# Mutating a helical minibinder against a bacterial transmembrane protein

The target is a transmembrane protein, or possibly one domain of it, from the bacterial candidate phyla. The site is a set of β-strands and their loops, with a hydrophobic stretch bordered by charged and polar side chains.

Target sequence: MSDTTDDPGIAQRLERLERSERRWRRLAACGVLGVAAVALMGQKPASRVVEAERFVLRDAAGHARAELMVEGEQSVALRFKDADSMPRLTLGVENGAALLVLNERGGRLRAGLVALPHGAPGLTFYGTNGKPRAEFNLTREGTPALTFSDRDGFETWKTTGR

Starting binder: MKKKRKPLTESLIAILLSMLRQAVNSGDEDDEDYYLEEAIDALKNSGYPDDIDEVKEQYEEYKKRR

A model of the two together, with the target as the first chain:
Amino acid sequence: MSDTTDDPGIAQRLERLERSERRWRRLAACGVLGVAAVALMGQKPASRVVEAERFVLRDAAGHARAELMVEGEQSVALRFKDADSMPRLTLGVENGAALLVLNERGGRLRAGLVALPHGAPGLTFYGTNGKPRAEFNLTREGTPALTFSDRDGFETWKTTGR
Amino acid sequence: MKKKRKPLTESLIAILLSMLRQAVNSGDEDDEDYYLEEAIDALKNSGYPDDIDEVKEQYEEYKKRR
């Protein structure tokens, strides 16, 4: 007769523990494979569409030189900047107005082309003091007008097309 | 310390003020009201409501000196 080492209760318990360990190893392996499969399913080819709220072009010194961006619900712009990161050219929509803006070095406004949502369109050239000097726009009645102004922004000459 | 306007907002206001001056010169009160309200709305919507009084002052000064 086998001794106490042949106790069938001990042998069954050891076998049960070994079977449980193998089941846990299989479950863990399945869990690892499941996580890996989910991670691999997230690896889609790059879209033909790139989406972002902001794109930035930087020079070698790290200065922003161009940006395409949204700023809230009322503003989207494509802006070009000089080496000091000052704006020089902007195309955009700001508060419903379509704009093309030209700045001199240092950021001063020098020319603007606008189409307002419900207003007449206009092209304006500005003096170094920020006052308008030449304007080409439609009047309220839709008539083209060319206007010259003095240094202080007061009209000195105007002609209209009938 | 006063907030600095965004460059595009600042440009829009300058353009609106130039159009407002043209409306004043023509004597068209409906255009004056339109461009003034658009300038005010641009400042409100862009987070610079403290600058609205400055815009109104520039408008009244231009009308007076025209």
């Amino acid at each position: 007769m086998s001794d106490t080492t042949d106790d069938p209760g001990i042998a069954q318990r050891l076998e049960r523990l070994e079977r449980s360990e193998r089941r846990w190893r299989r479950l863990a392996a399945c869990g690892v494979l499941g996580v890996a499969a989910v991670a691999l399913m997230g690896q889609k080819p790059a879209s033909r569409v790139v989406e972002a709220e902001r794109f930035v072009l930087r020079d070698a010194a790290g200065h922003a030189r161009a940006e395409l961006m949204v700023e809230g619900e009322q503003s989207v712009a494509l802006r070009f900047k000089d080496a000091d990161s000052m704006p020089r050219l902007t195309l955009g929509v700001e508060n419903g107005a379509a704009l093309l803006v030209l700045n001199e070095r240092g950021g001063r406004l020098r020319a603007g082309l606008v189409a307002l949502p419900h207003g007449a369109p206009g092209l304006t050239f500005y003096g170094t003091n920020g006052k308008p000097r030449a304007e080409f726009n439609l009047t309220r009645e839709g008539t083209p007008a060319l206007t010259f102004s003095d240094r202080d922004g007061f009209e000195t000459w105007k002609t209209t097309g009938r | 310390m006063k907030k600095k306007r965004k460059p595009l907002t600042e440009s829009l206001i300058a353009i609106l003020l130039s159009m407002l001056r043209q409306a004043v010169n023509s004597g068209d009160e409906d255009d004056e009201d339109y461009y003034l309200e658009e300038a005010i709305d641009a400042l409100k919507n862009s987070g610079y409501p403290d600058d609205i009084d400055e815009v109104k002052e520039q408008y009244e000064e231009y009308k007076k000196r025209r």

All structures and binding outcomes here come from computation, and none has been measured. Each round mutates the baseline, the best design so far. Residues numbered up to 66 belong to the three-helix binder, and all higher numbers belong to the target.

## Round 1: L8M/Q22L/D31I/N45D

In helix 1, L8 lies against E94 and L99, and Q22 hydrogen-bonds to E135 and N137. In helix 2, D31 touches R140 and N45 hydrogen-bonds to N95. Predicted binding is much weaker. No reliable complex emerges, so the cause is unresolved.

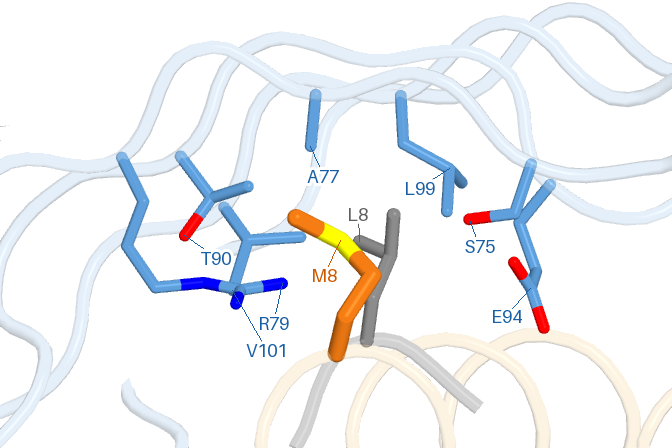
L8M overlaid on the earlier pose near E94 and L99, with the old side chain gray, the new one orange and target residues blue. Only one of the repeated predictions is pictured each time, with dashes for its possible hydrogen bonds; the discussion ignores those that don't recur across predictions.

## Round 2: K6F/S18N/M19L/Y35F

Loop residue K6 grazes E71, S75 and E94, while S18 hydrogen-bonds to Y126. M19 and Y35 share L116, with M19 also reaching V114. The set is predicted to be very damaging. F6 meets M69 and A77, N18 makes no hydrogen bond to Y126, and L19 and F35 keep L116. Losing a positive charge beside the glutamates may contribute.

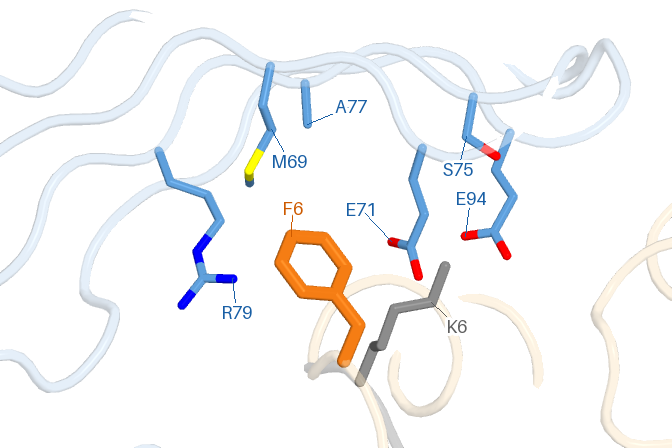
K6F with target M69, E71, A77 and E94.

## Round 3: K6R/L16Y/S26E/A42V

K6 sits loosely by E71 and E94, L16 rests on L116, S26 has no lasting partner, and A42 brushes N95. Predicted binding is stronger, and this becomes the baseline. R6 forms salt bridges with E71 and E94, and E26 with K158. Y16 keeps L116, and V42 settles against N95. Complementary charges at both ends of helix 1 plausibly help, though no mutation is isolated.

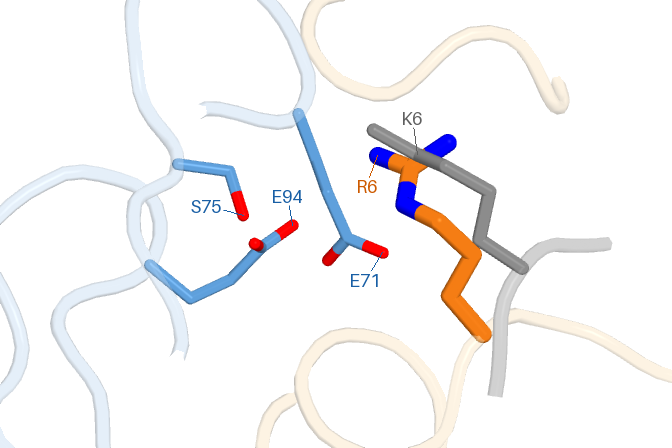
K6R with target E71, S75 and E94.

## Round 4: Y34D/S46H

In helix 2, Y34 lies on R140 and S46 hydrogen-bonds to E94 and N95. The pair is predicted to be severely damaging. D34 gains a salt bridge with R140, while H46 contacts Q74, E94 and N95 without hydrogen bonding. An exposed ion pair may not repay the lost aromatic surface, or histidine may be too bulky.

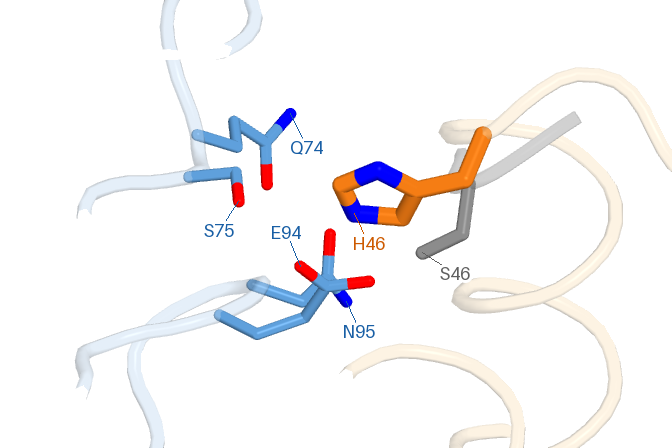
S46H with target Q74, E94 and N95.

## Round 5: K4L/L8I

Loop residue K4 hydrogen-bonds to the G106 backbone, and L8 covers A77, T90, G92, E94 and L99. The variant has weaker predicted binding. L4 finds no stable partner, and I8 loses A77. Either the missing bond or isoleucine's branching near the backbone could be responsible.

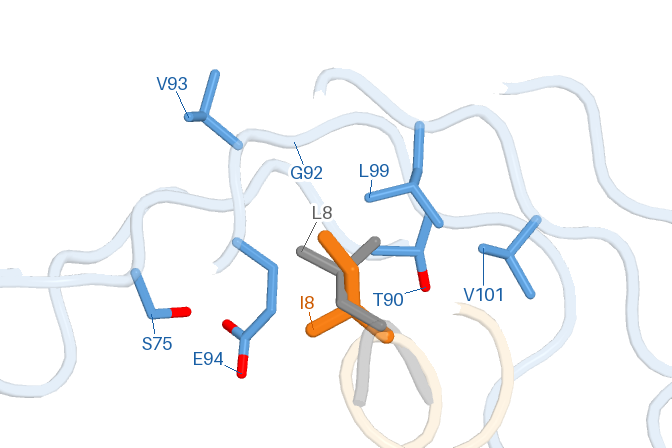
L8I with target T90, G92, E94 and L99.

## Round 6: L12A/R21K

L12 contacts E94 and A97. R21 pairs with E135 and hydrogen-bonds to S149 and the G153 backbone. Predicted binding is far weaker. A12 no longer reaches A97, while K21 keeps E135 and G153 but loses S149. Shortening leucine probably leaves a packing gap, although the pair cannot be separated here.

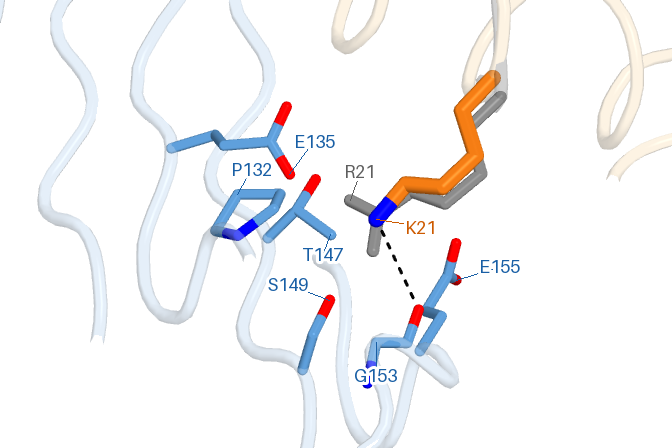
R21K with target E135, S149 and G153.

## Round 7: S11V/Y16E/S18Y/N25H

Along helix 1, S11 touches V101 and L109, and Y16 touches L116. S18 and N25 hydrogen-bond to E135 and E155, respectively. These mutations are predicted to be highly damaging. The binder has no dependable placement, so crowding at 11 and 18, or a charge beside L116, remain guesses.

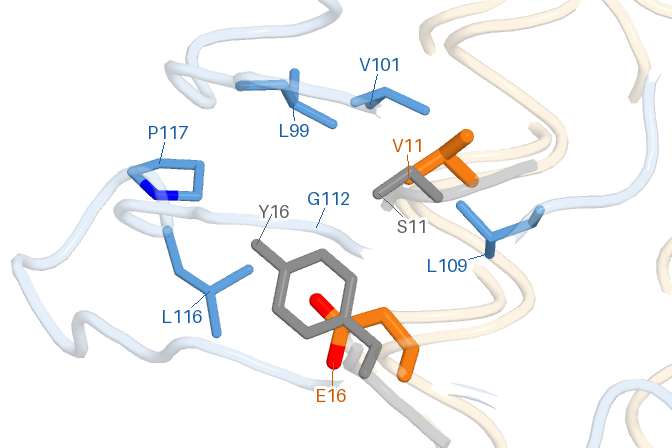
S11V and Y16E with target V101, L109 and L116.

## Round 8: P7I/N45F

P7 starts helix 1 against R79 and P87, while N45 touches Q74 and hydrogen-bonds to N95. The pair is predicted to be tolerated, and the baseline stays. I7 adds V101, but F45 only skims its neighbours and R6 loses its E71 salt bridge. Gains and losses may cancel.

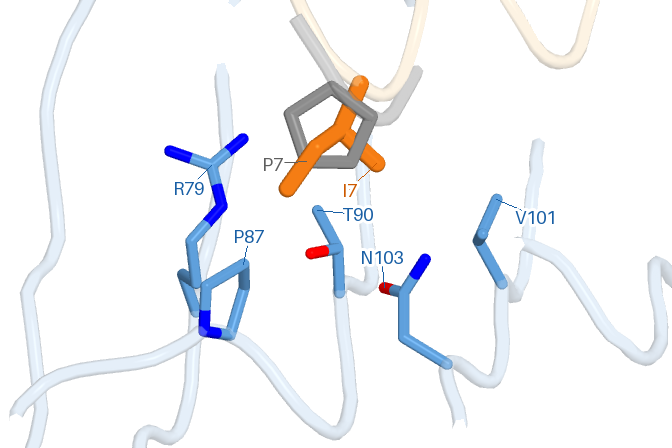
P7I with target R79, P87 and V101.

## Round 9: R6S/I15L/R21V/N25D

R6 pairs with E71 and E94, and R21 with E135. I15 covers V114 and L116, and N25 hydrogen-bonds to E155. Binding is predicted to be much weaker. L15 keeps its partners, but both arginines' salt bridges vanish and D25 puts a negative charge beside E155. Poorer charge matching is the likely cause.

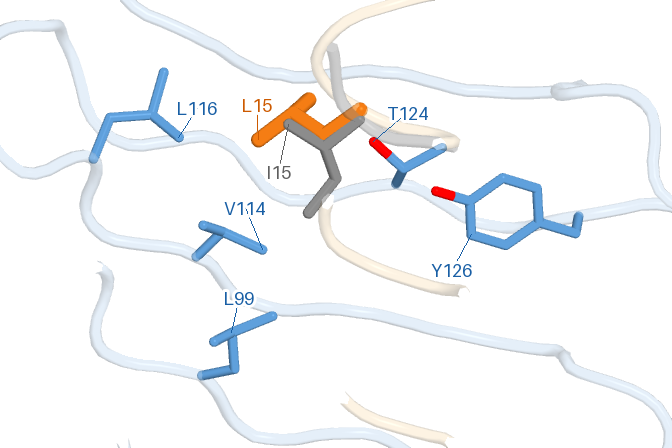
I15L with target V114 and L116.

## Round 10: L8N/E10R/Q22M/N45D

L8 fills the patch around G92 and L99, and E10 grazes L109. Q22 hydrogen-bonds to E135 and N137, and N45 to N95. The combination is predicted to be very damaging. No trustworthy pose results, though polar asparagine seems ill suited to leucine's patch, and methionine cannot reproduce glutamine's bonds.

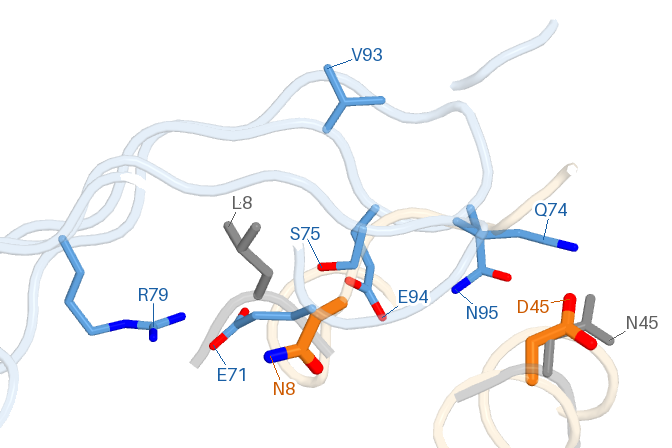
L8N and N45D overlaid on the earlier pose, with target Q74, E94 and N95.

## Round 11: S18H/M19S

Midway along helix 1, S18 hydrogen-bonds to E135 and M19 leans on N137. Weaker binding is predicted. H18 keeps the bond and adds P132, but S19 loses steady contact, and R21 loses its bonds to E135 and S149. Histidine may displace the arginine, or methionine's packing may be missed.

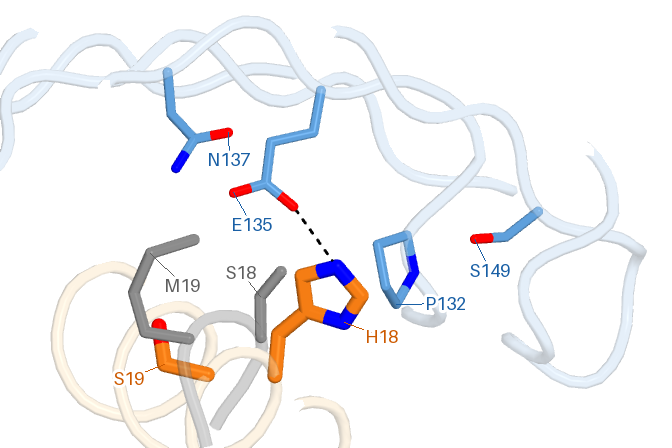
S18H and M19S with target P132, E135 and N137.

## Round 12: T9V/S11G

T9 hydrogen-bonds to E94, and S11 sits against V101 and L109. The pair is predicted to be advantageous and is carried forward. V9 rests against E94, G11 makes only faint contact, and L8 and L12 gain V101 and L99, respectively. Removing the side chain at 11 may let the helix seat more closely, though valine could also contribute.

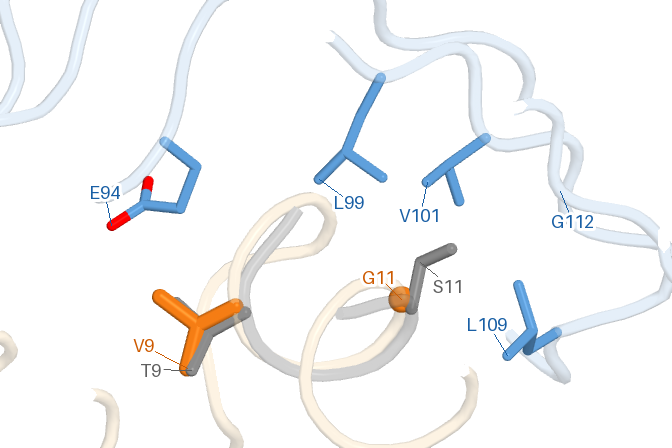
S11G and T9V with target E94, V101 and L109.

## Round 13: L8F/Y35K

L8 now contacts T90, G92, E94, L99 and V101, while Y35 lightly touches L116, A120 and R140. Predicted binding is far weaker. The binder's position is too uncertain to read contacts. Phenylalanine might overfill the patch, or lysine might be repelled by R140.

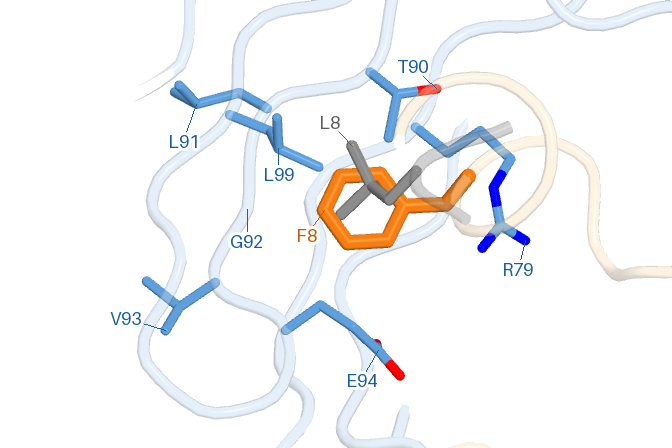
L8F with target T90, G92, E94 and L99.

## Round 14: L8I/G11I/Y35F/S46D

L8 occupies its patch, G11 lies just off V101 and L109, Y35 skims R140, and S46 hydrogen-bonds to E94 and N95. The set is predicted to be severely damaging. I11 gains contacts including G112 and Y126, and F35 rests on R140. However, I8 loses T90 and V101, and D46 brings a like charge near E94. Bulk at 11 may prop the helix up, with repulsion adding to the cost.

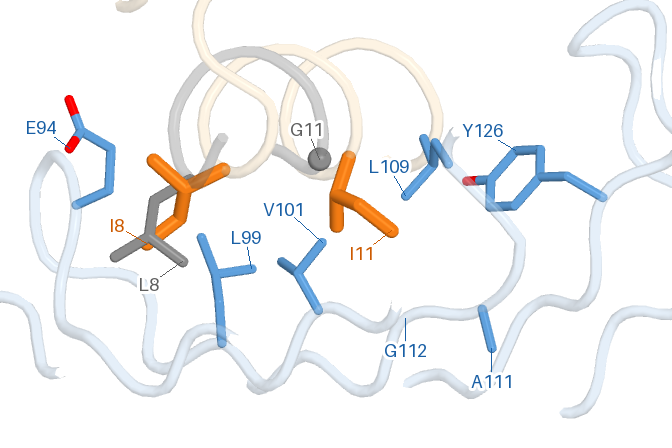
L8I and G11I with target L99, V101, L109 and Y126.

## Round 15: A14L/N25Y/D31Q/N45H

A14 touches Y126, N25 hydrogen-bonds to E155, D31 pairs with R140 near E141, and N45 brushes Q74 and N95. Predicted binding is weaker. L14 adds L109 and H45 stays peripheral, while Y25 and Q31 touch their partners without bonding. R21 and Q22 lose hydrogen bonds too, so the added packing may not repay the polar losses.

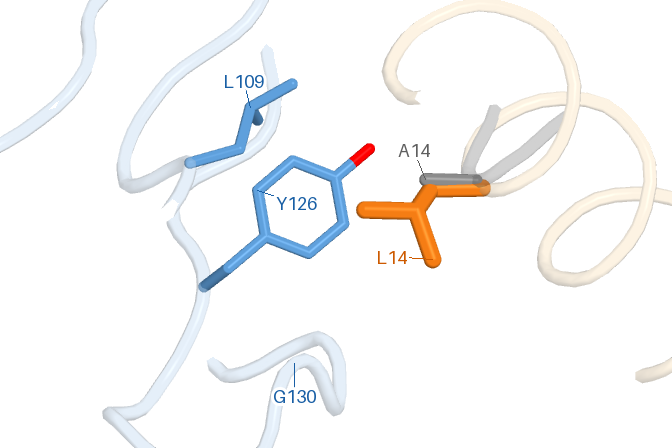
A14L with target L109 and Y126.

## Round 16: I15Q/D31N

I15 lies on V114, and D31 pairs with R140 but sits near acidic E141. Stronger binding is predicted, making this the new baseline. Q15 keeps V114 and adds a hydrogen bond to T124, while N31 hydrogen-bonds to both R140 and E141. Both amides seem to suit these mixed surroundings, and their shares of the gain are unknown.

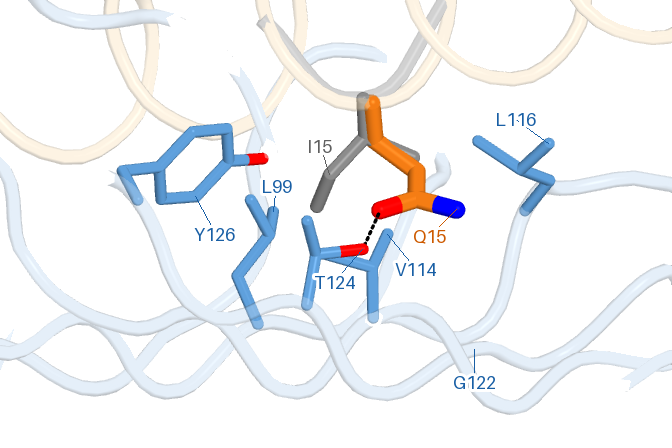
I15Q with target V114 and T124.

## Round 17: R21K/R65A

R21 bonds to E135, S149 and G153. In helix 3, R65 touches F154 and hydrogen-bonds to the D152 backbone, close to positive K131. Predicted binding is essentially unchanged, so the baseline stands. K21 loses the salt bridge but keeps both hydrogen bonds, and A65 keeps F154. Lysine's acceptability here suggests that L12A was the main problem in round 6.

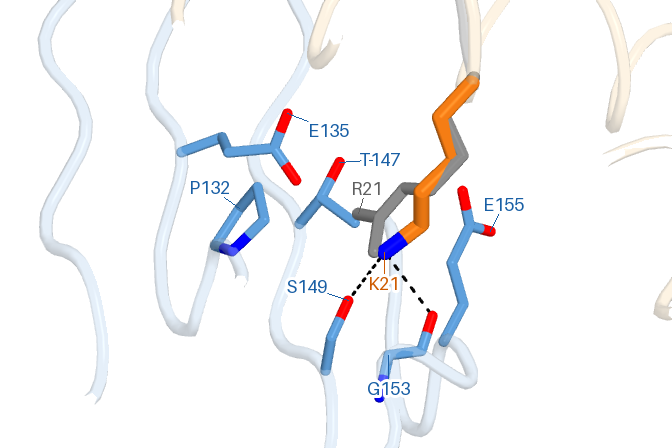
R21K with target E135, S149 and G153.

## Round 18: S46A/R65N

S46 hydrogen-bonds to E94 and N95, and R65 contacts D152 and F154. The pair is predicted to be tolerated and is not kept. A46 loses both bonds, though N45 picks up N95, and N65 retains F154. Serine's bonds appear dispensable, so any harm from histidine or aspartate at 46 more likely reflects size or charge.

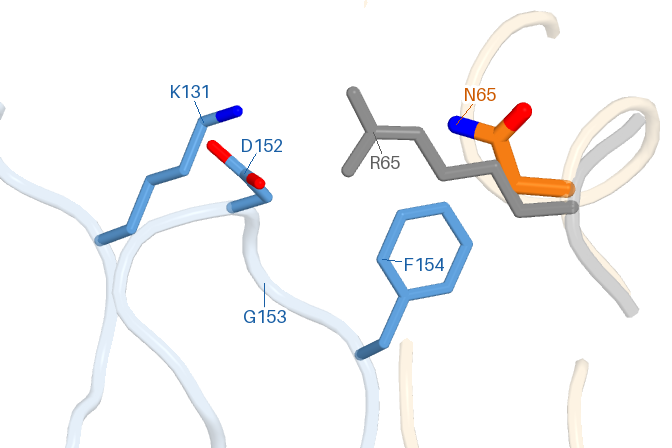
R65N with target K131, D152 and F154.

## The best design

The round 16 design is best overall, carrying K6R/T9V/S11G/I15Q/L16Y/S26E/D31N/A42V. Its modelled interface is confident, and its predicted binding is much stronger than at the start.

Final binder: MKKKRRPLVEGLIAQYLSMLRQAVNEGDEDNEDYYLEEAIDVLKNSGYPDDIDEVKEQYEEYKKRR

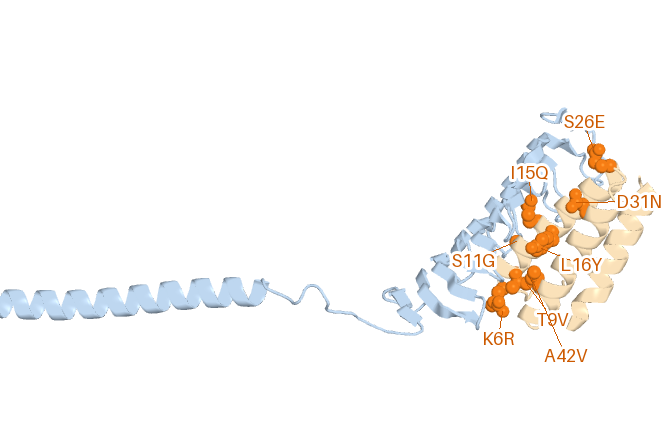
The final complex, with the target pale blue, the binder pale orange and side chains changed from the start as orange spheres.

## What this target wants

The predictions favor helix 1 as the main contact, with leucines at 8 and 12 against the strands around G92, A97 and V101. They also favor a very small residue at 11, valine at 9, tyrosine at 16 against L116, and glutamine at 15 spanning V114 and T124.

Around that core, they favor arginine at 6 for E71 and E94, a positive side chain at 21, and glutamate at 26 for K158. S18, Q22 and N25 supply hydrogen bonds to E135, N137 and E155, with M19 packed on N137. Helix 2 does best with a neutral amide at 31, tyrosine at 34 and a small uncharged residue at 46. Positions 7 and 65 look more permissive.

The predictions argue against replacing L8, shortening L12, adding bulk at 11 or 18, and placing acids beside E94 or E155. Since every round combines mutations, these preferences are inferences from groups of changes.